Engineer: One lysine stands out on the helical face of this target, met by three antibody side chains at once. The protein is an antibiotic biosynthesis monooxygenase from Bacteroidota, and the binder is an Fv, with its heavy chain (HC) and light chain (LC) each numbered sequentially.

Target: MIVRLVKLRFRESEIPSFLNNFEKVKSDIRAFKGCLYLELLKDAEDPSIFFTHSHWESDEALQGYRNSDLFKGIWANTKPKFSGKPEAWSTNSLDKQV

Starting design: VH: QVQLQESGPGLVKPSETLSLTCTVSGFSVTGHDSHWVRQAPGKGLEWLGVILKDGETEYNTPFTSRLTISVDTSKNQFSLKLSSVTAADTAVYYCARQDDLQFDHWGQGTLVTVSS VL: EIVLTQSPDFQSVTPKEKVTITCRASQSVYKFLHWYQQKPDQSPKLLIKHADDLESGIPSRFSGSGSGTDFTLTINSLEAEDAATYYCQQSLNLPATFGQGTKLEIK

Modelled complex:
Amino acid sequence: MIVRLVKLRFRESEIPSFLNNFEKVKSDIRAFKGCLYLELLKDAEDPSIFFTHSHWESDEALQGYRNSDLFKGIWANTKPKFSGKPEAWSTNSLDKQV
Amino acid sequence: QVQLQESGPGLVKPSETLSLTCTVSGFSVTGHDSHWVRQAPGKGLEWLGVILKDGETEYNTPFTSRLTISVDTSKNQFSLKLSSVTAADTAVYYCARQDDLQFDHWGQGTLVTVSS
Amino acid sequence: EIVLTQSPDFQSVTPKEKVTITCRASQSVYKFLHWYQQKPDQSPKLLIKHADDLESGIPSRFSGSGSGTDFTLTINSLEAEDAATYYCQQSLNLPATFGQGTKLEIK
């Protein structure tokens, strides 16, 4: 299982548009083959910073999404709204307390 | 105020090159992808191509050998050249701005007639 | 390339009636589907973006719905000024493609 974190920074004027666009596609992302979890996070202090937090069955599943027409369409729509370079991490869950 | 305006000759002879310029105001050509769309009389909309804000171009398949889209950032303009025209290229030509993957602003359009 | 097929090609309608126009894509375009209005001798005007998001300044009688391959533009209580040709357009893939258009006439 891959835990994927993507940090996004937006120009303030683009935040409402980003949130609206995410609302349009979130169900398609969550339903994509191998997606186990999807969450949009907002930084508690900096209103321009957001994270997508997602779980994928494998790296192959994650790369299948990232190479899909769905992802390419989402990214083409989202990337112009950035005020800073996006950052991403693919991690493995090492220790989880519930 | 966002505006786009097409300019160029309204009459072009067969086999010659159709050349149009889109002058934009209220935004920079380097801030948005810039498109050309045409409409033959009584027909639907046909996408011709785009020049991306980074300067890369993509053309609709039927036009790849005849179409050139370019940008002049100092004049805030982008242009279309379509070589070897025939009567089938008679149309209203629109320039359009892309925002959020849709065409939110269009020029008024200019009729180009290909005739002897 | 993704083919968009609209229905009907033409419709004559009475003011105040509800009008439904459909757009079918040859493959899933998810929500990357937009609607435009074109009045005679005018450029196209954006109405609906991303399937169901009403563009600013467009009257609330216009609405969009659908995802995947089947999309609908609805005009609730048609007005005379809505006489126009309506186009769907997909933005998932280049080339950008349009439906063939639906012409609405009043009375």

How do they meet?

Analyst: Every structure and outcome here is a computed prediction, with nothing measured experimentally. That lysine, target Lys24, lies against LC Lys31 and His50 and forms a salt bridge with LC Asp52. LC Tyr30 rests on target Asp28 and Leu70, and LC Phe32 on target Val25, Gly73 and Ile74. LC Asp53 hydrogen-bonds to target Asn20, and LC Leu92 touches target Asp69. HC Asp100 pairs with target Lys81, while HC Leu101 covers target Ala76 and Asn77.

Engineer: What does HC p.Leu101Asn do?

Analyst: It is a predicted loss. Leucine in CDR-H3 offers a nonpolar surface to target Ala76 and Asn77, and with the polar asparagine the mutant has no reliable pose.

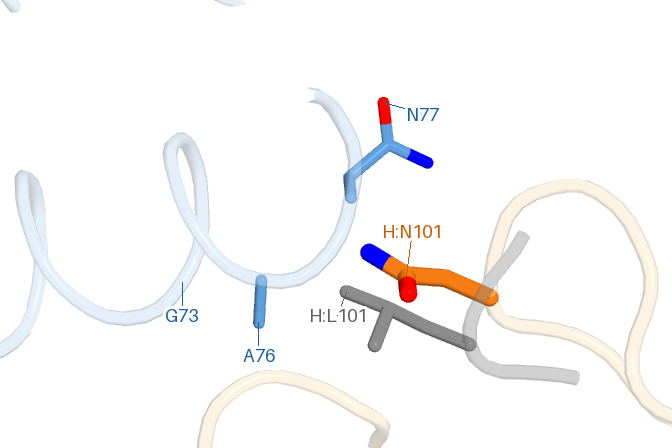
HC p.Leu101Asn is shown near target Gly73, Ala76 and Asn77, with the old side chain gray, the new one orange and target residues blue. Here and below, any dashes link polar atoms that lie close in one sampled model; the discussion ignores those that don't recur across predictions.

Engineer: And HC p.Leu101Val?

Analyst: It ranks worse than the start. Valine is nonpolar but shorter, so it may reach target Ala76 and Asn77 less easily, though its placement is uncertain.

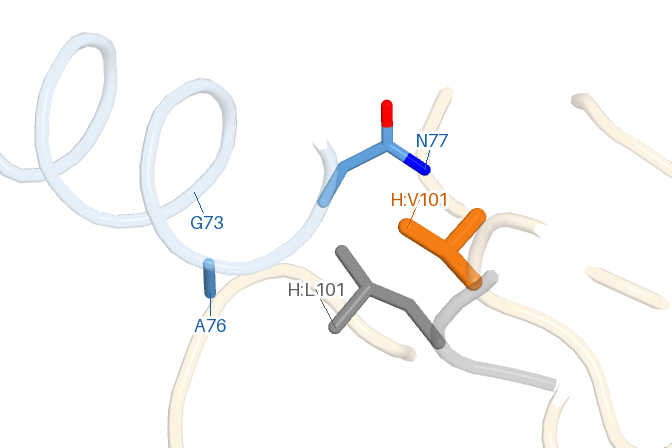
HC p.Leu101Val is shown with target Gly73, Ala76 and Asn77.

Engineer: How about LC p.Gln27Tyr?

Analyst: The edit is predicted to be deleterious. This CDR-L1 glutamine only grazes target Asp69. A bulky ring may fit that edge poorly, but there is no dependable pose to confirm it.

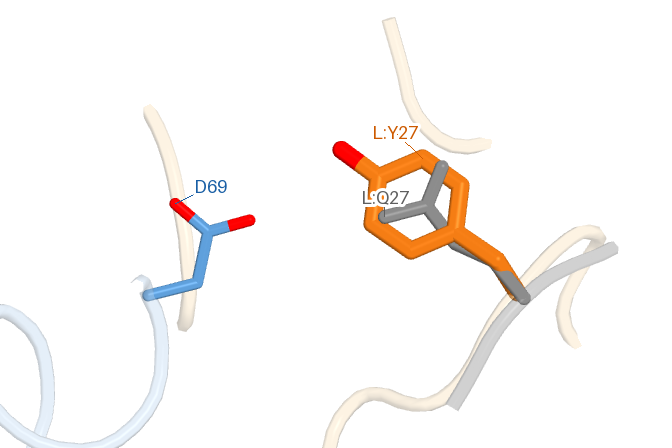
LC p.Gln27Tyr is shown with target Asp69.

Engineer: What about HC p.Leu101Ile?

Analyst: It is predicted to be neutral, so leucine stays. Isoleucine keeps the size and greasiness that leucine presents to target Ala76 and Asn77, although its own contacts are unresolved.

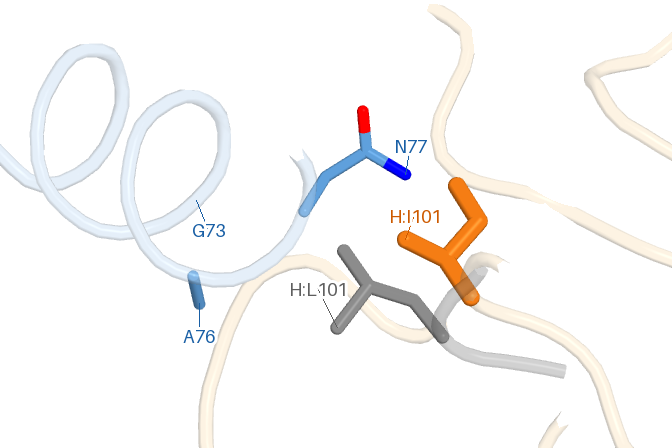
HC p.Leu101Ile appears beside target Gly73, Ala76 and Asn77.

Engineer: How does HC p.Asp100Tyr fare?

Analyst: It ranks worse. The CDR-H3 aspartate forms a salt bridge with target Lys81, which an uncharged ring cannot do. The mutant's pose is uncertain, so lost charge and added bulk are both plausible causes.

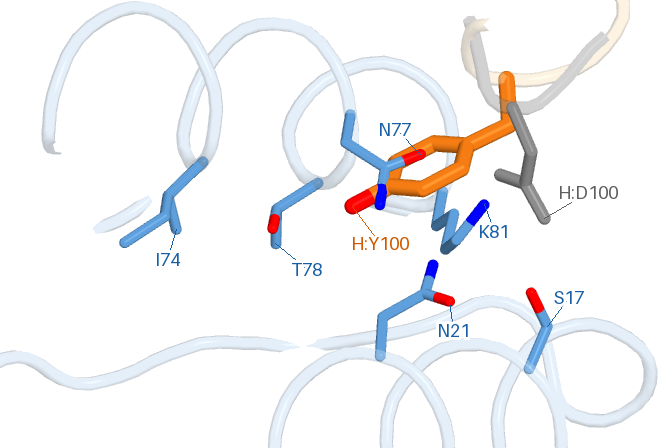
HC p.Asp100Tyr is laid onto the earlier design's pose, near target Asn21, Asn77 and Lys81.

Engineer: And LC p.Asn93Lys?

Analyst: That is a predicted gain, and the mutant becomes the best design so far. Asparagine in CDR-L3 hardly reaches target Asp69. The longer, positive lysine lies against it and forms a salt bridge, which probably explains the improvement.

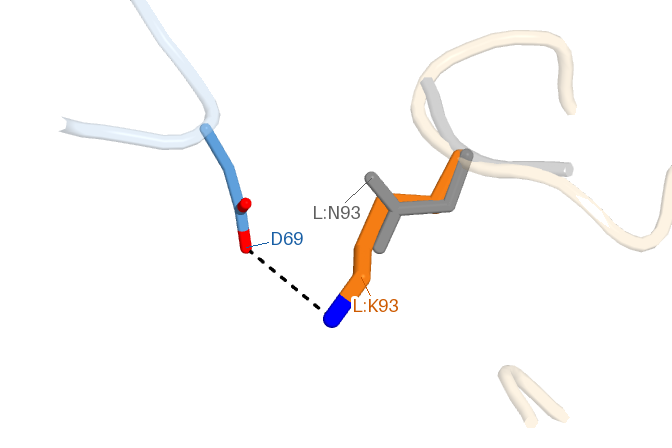
LC p.Asn93Lys is shown with target Asp69.

Engineer: With that lysine in place, what does HC p.Gln102Ala do?

Analyst: It ranks better and is carried forward. Neither residue at this CDR-H3 position keeps contact with the target, but HC Asp100 gains a hydrogen bond to target Asn77. A smaller side chain may let the loop settle more favorably.

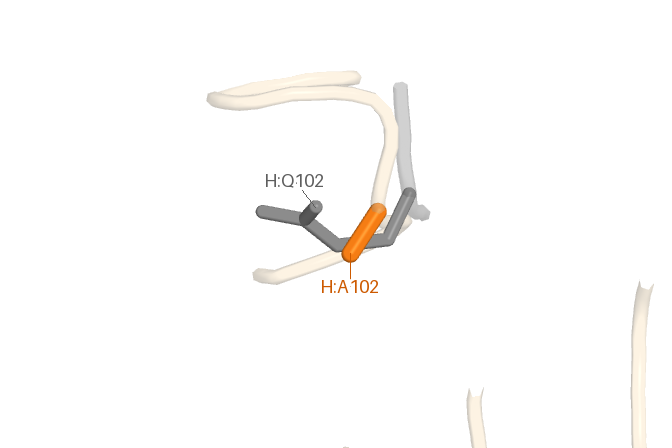
HC p.Gln102Ala is shown with no target residue close enough to draw.

Engineer: What happens with LC p.Phe32Ser?

Analyst: A large predicted loss follows. The CDR-L1 ring covers target Val25, Gly73 and Ile74, a nonpolar patch where glycine's lack of a side chain allows a close approach. Small, polar serine probably leaves it uncovered, and no reliable pose emerges.

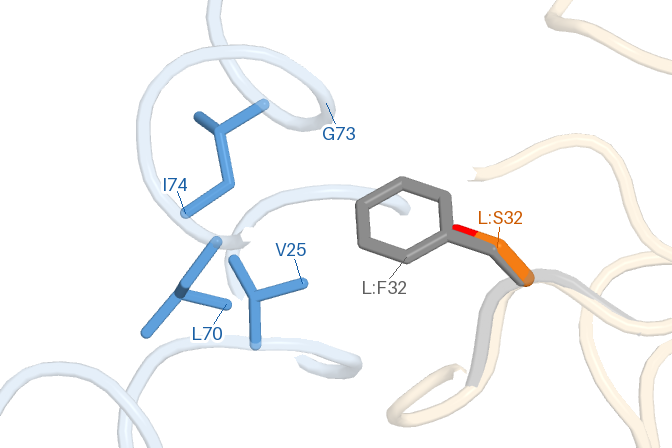
LC p.Phe32Ser is laid onto the earlier design's pose, with target Val25, Leu70, Gly73 and Ile74.

Engineer: And LC p.Ser91Ala?

Analyst: It is predicted to be beneficial and joins the best design so far. The edit removes a hydroxyl from CDR-L3, but neither residue steadily touches the target, so the contacts don't explain the gain.

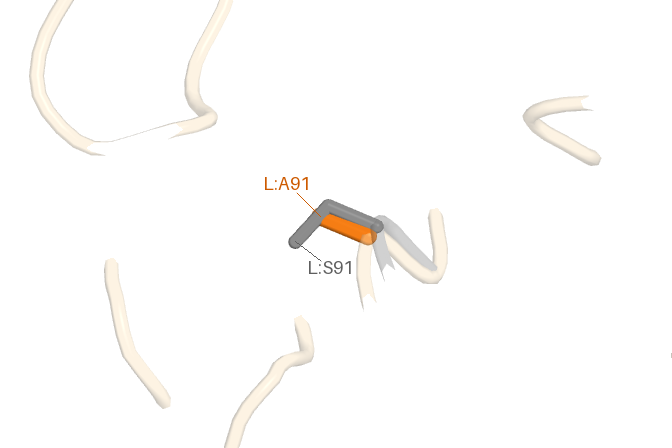
LC p.Ser91Ala is shown with no target residue near enough to include.

Engineer: How about HC p.Gly31Ser?

Analyst: It ranks about the same and is not kept. This CDR-H1 position makes no lasting target contact either way. Elsewhere, HC Asp99 comes close to the like-charged target Glu14, with no evident net cost.

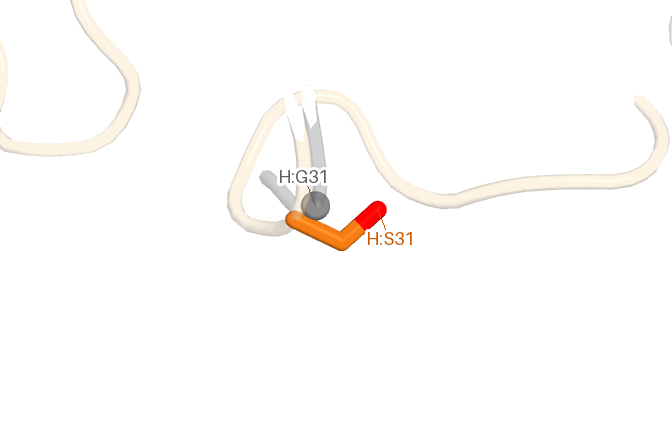
HC p.Gly31Ser is shown with no target residue in drawing range.

Engineer: What does LC p.Phe32Leu give?

Analyst: It ranks far worse. Leucine is hydrophobic, yet the mutant cannot be placed with confidence. Target Val25, Gly73 and Ile74 seem to call for the broad, flat face of the ring.

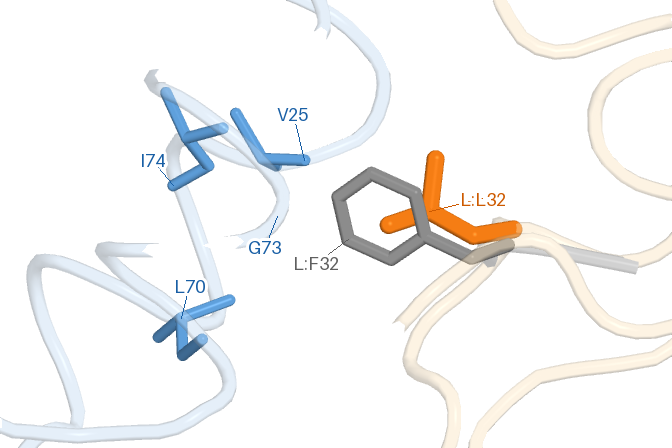
LC p.Phe32Leu is laid onto the earlier design's pose, with target Val25, Leu70, Gly73 and Ile74.

Engineer: And LC p.Tyr30Val?

Analyst: The predicted loss is large. Tyrosine in CDR-L1 spans target Asp28 and Leu70. Short, branched valine probably cannot cover both, though its pose is unresolved.

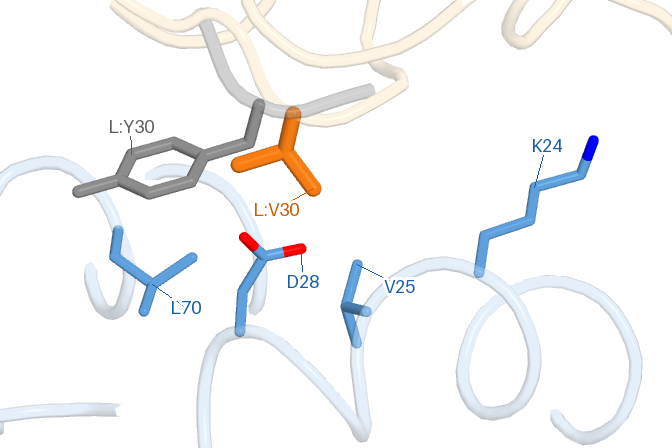
LC p.Tyr30Val appears with target Lys24, Val25, Asp28 and Leu70.

Engineer: What does HC p.Leu101Asn do on the best design so far?

Analyst: Here it is predicted to be neutral, and leucine stays. Asparagine keeps the contact with target Asn77 but gives up Ala76. The same edit ranks worse on the starting design, so the edits carried forward may make the interface less dependent on this leucine.

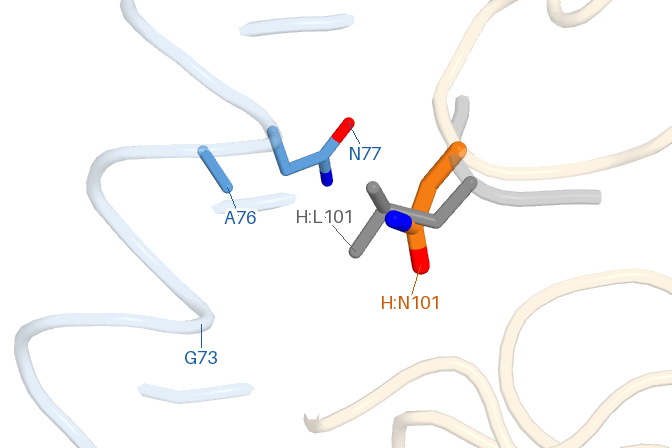
HC p.Leu101Asn is shown with target Gly73, Ala76 and Asn77.

Engineer: How does LC p.Phe32Met fare?

Analyst: It is predicted to be strongly deleterious. Methionine still touches target Gly73 and Ile74 but loses Val25, and LC Lys93 no longer nestles against target Asp69. Together with serine and leucine, this suggests that the patch needs the ring's size and shape.

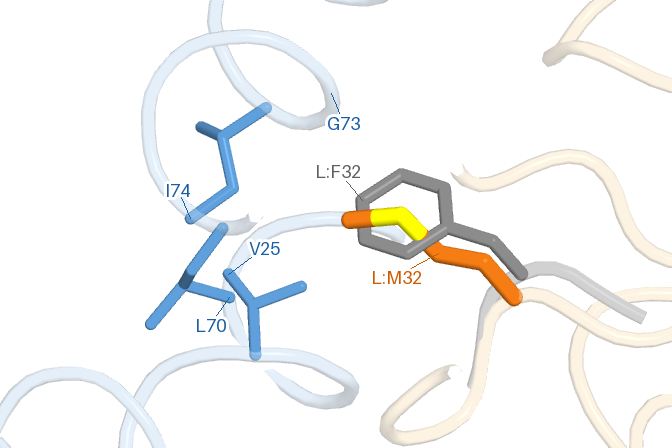
LC p.Phe32Met appears with target Val25, Leu70, Gly73 and Ile74.

Engineer: What about HC p.Asp100Ala?

Analyst: The mutant ranks far worse. In the best design so far, aspartate hydrogen-bonds to target Asn21 and pairs with target Lys81. Alanine can do neither and yields no trustworthy pose. Since a small and a large replacement both lose, the carboxylate itself probably matters.

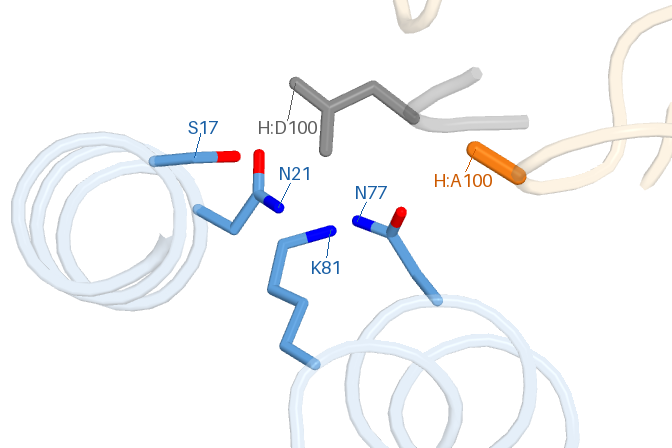
HC p.Asp100Ala is shown with target Ser17, Asn21, Asn77 and Lys81.

Engineer: And HC p.Leu52Asp?

Analyst: It brings a predicted gain and is carried forward. A hydrophobic CDR-H2 side chain becomes an acidic one, but neither holds a contact with the target, leaving the cause open.

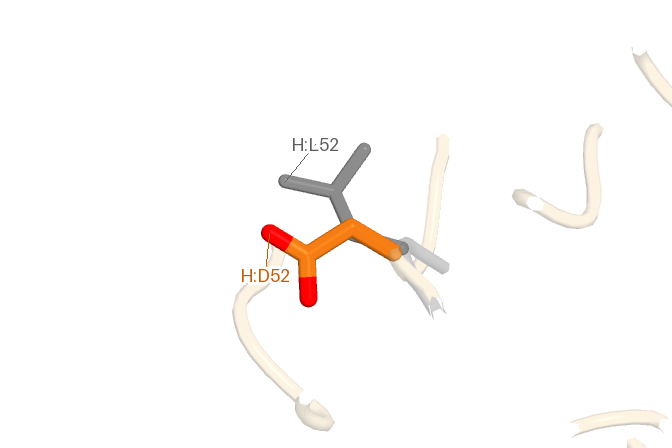
HC p.Leu52Asp is shown with no target residue close enough to draw.

Engineer: What happens with LC p.Tyr30Arg?

Analyst: That is a large predicted loss. Arginine could in principle pair with target Asp28, but no convincing pose appears. As with valine, the likely problem is losing the ring that lies across target Asp28 and Leu70.

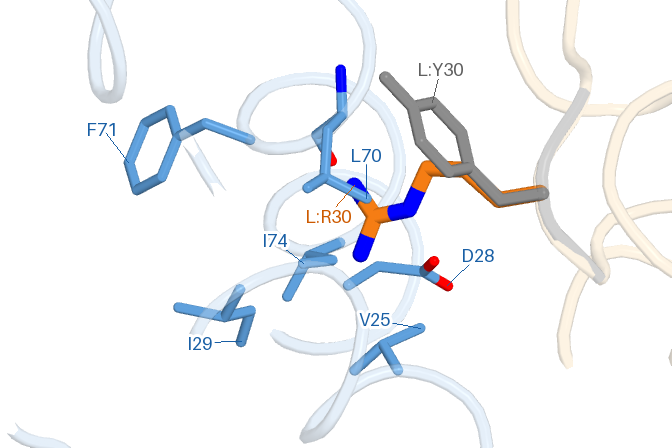
LC p.Tyr30Arg is laid onto the earlier design's pose, near target Val25, Asp28, Leu70 and Ile74.

Engineer: And LC p.Gln27Lys?

Analyst: The ranking is essentially unchanged, so glutamine stays. Lysine turns a glancing contact with target Asp69 into a salt bridge. LC Lys93 already pairs with that aspartate, so a second positive partner may add little.

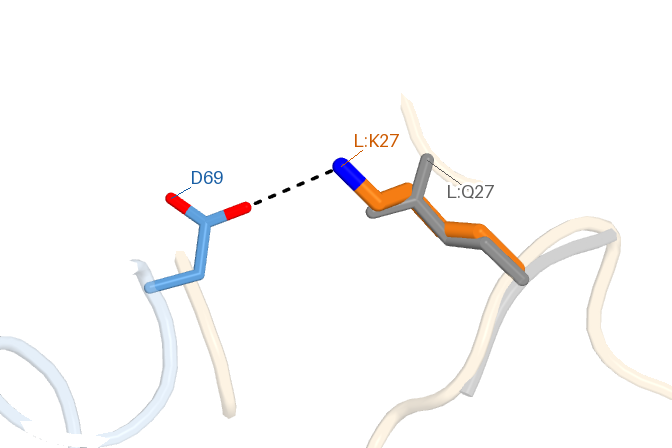
LC p.Gln27Lys is shown with target Asp69.

Engineer: Which design ranks best overall?

Analyst: It is the one carrying HC p.Leu52Asp + p.Gln102Ala and LC p.Ser91Ala + p.Asn93Lys: VH: QVQLQESGPGLVKPSETLSLTCTVSGFSVTGHDSHWVRQAPGKGLEWLGVIDKDGETEYNTPFTSRLTISVDTSKNQFSLKLSSVTAADTAVYYCARQDDLAFDHWGQGTLVTVSS VL: EIVLTQSPDFQSVTPKEKVTITCRASQSVYKFLHWYQQKPDQSPKLLIKHADDLESGIPSRFSGSGSGTDFTLTINSLEAEDAATYYCQQALKLPATFGQGTKLEIK

It ranks far better than the start, and its predicted interface is confident. The main starting contacts persist, joined by the salt bridge from LC Lys93 to target Asp69. HC Asp100 also hydrogen-bonds to target Asn21 and Asn77, LC Asp53 adds a salt bridge to target Lys24, and HC Lys53 rests on target Pro80.

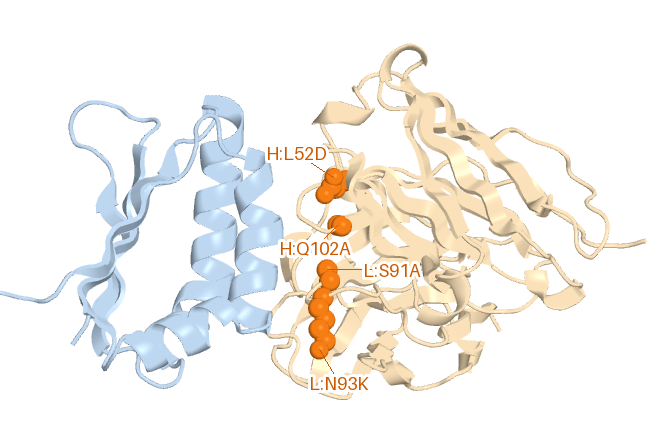
The whole final complex is shown with the target pale blue, the binder pale orange and side chains that differ from the start as orange spheres.

Engineer: So what does this target want from a binder?

Analyst: The predictions favor two aromatic rings with matched charges around them. LC Tyr30 belongs over target Asp28 and Leu70, and LC Phe32 over target Val25, Gly73 and Ile74. HC Asp100 supplies an acid for target Lys81 and the nearby asparagines, and LC Lys93 a positive charge for target Asp69. LC Asp52 and Asp53 meet target Lys24, though no mutant tests them.

Leucine or isoleucine suits HC position 101, which tolerates asparagine in an improved design. Away from direct contact, the predictions prefer alanine at HC 102 and LC 91, and aspartate at HC 52. They argue against tyrosine at LC 27, valine at HC 101 and, most strongly, removing the HC Asp100 carboxylate or trading either ring for a nonaromatic side chain.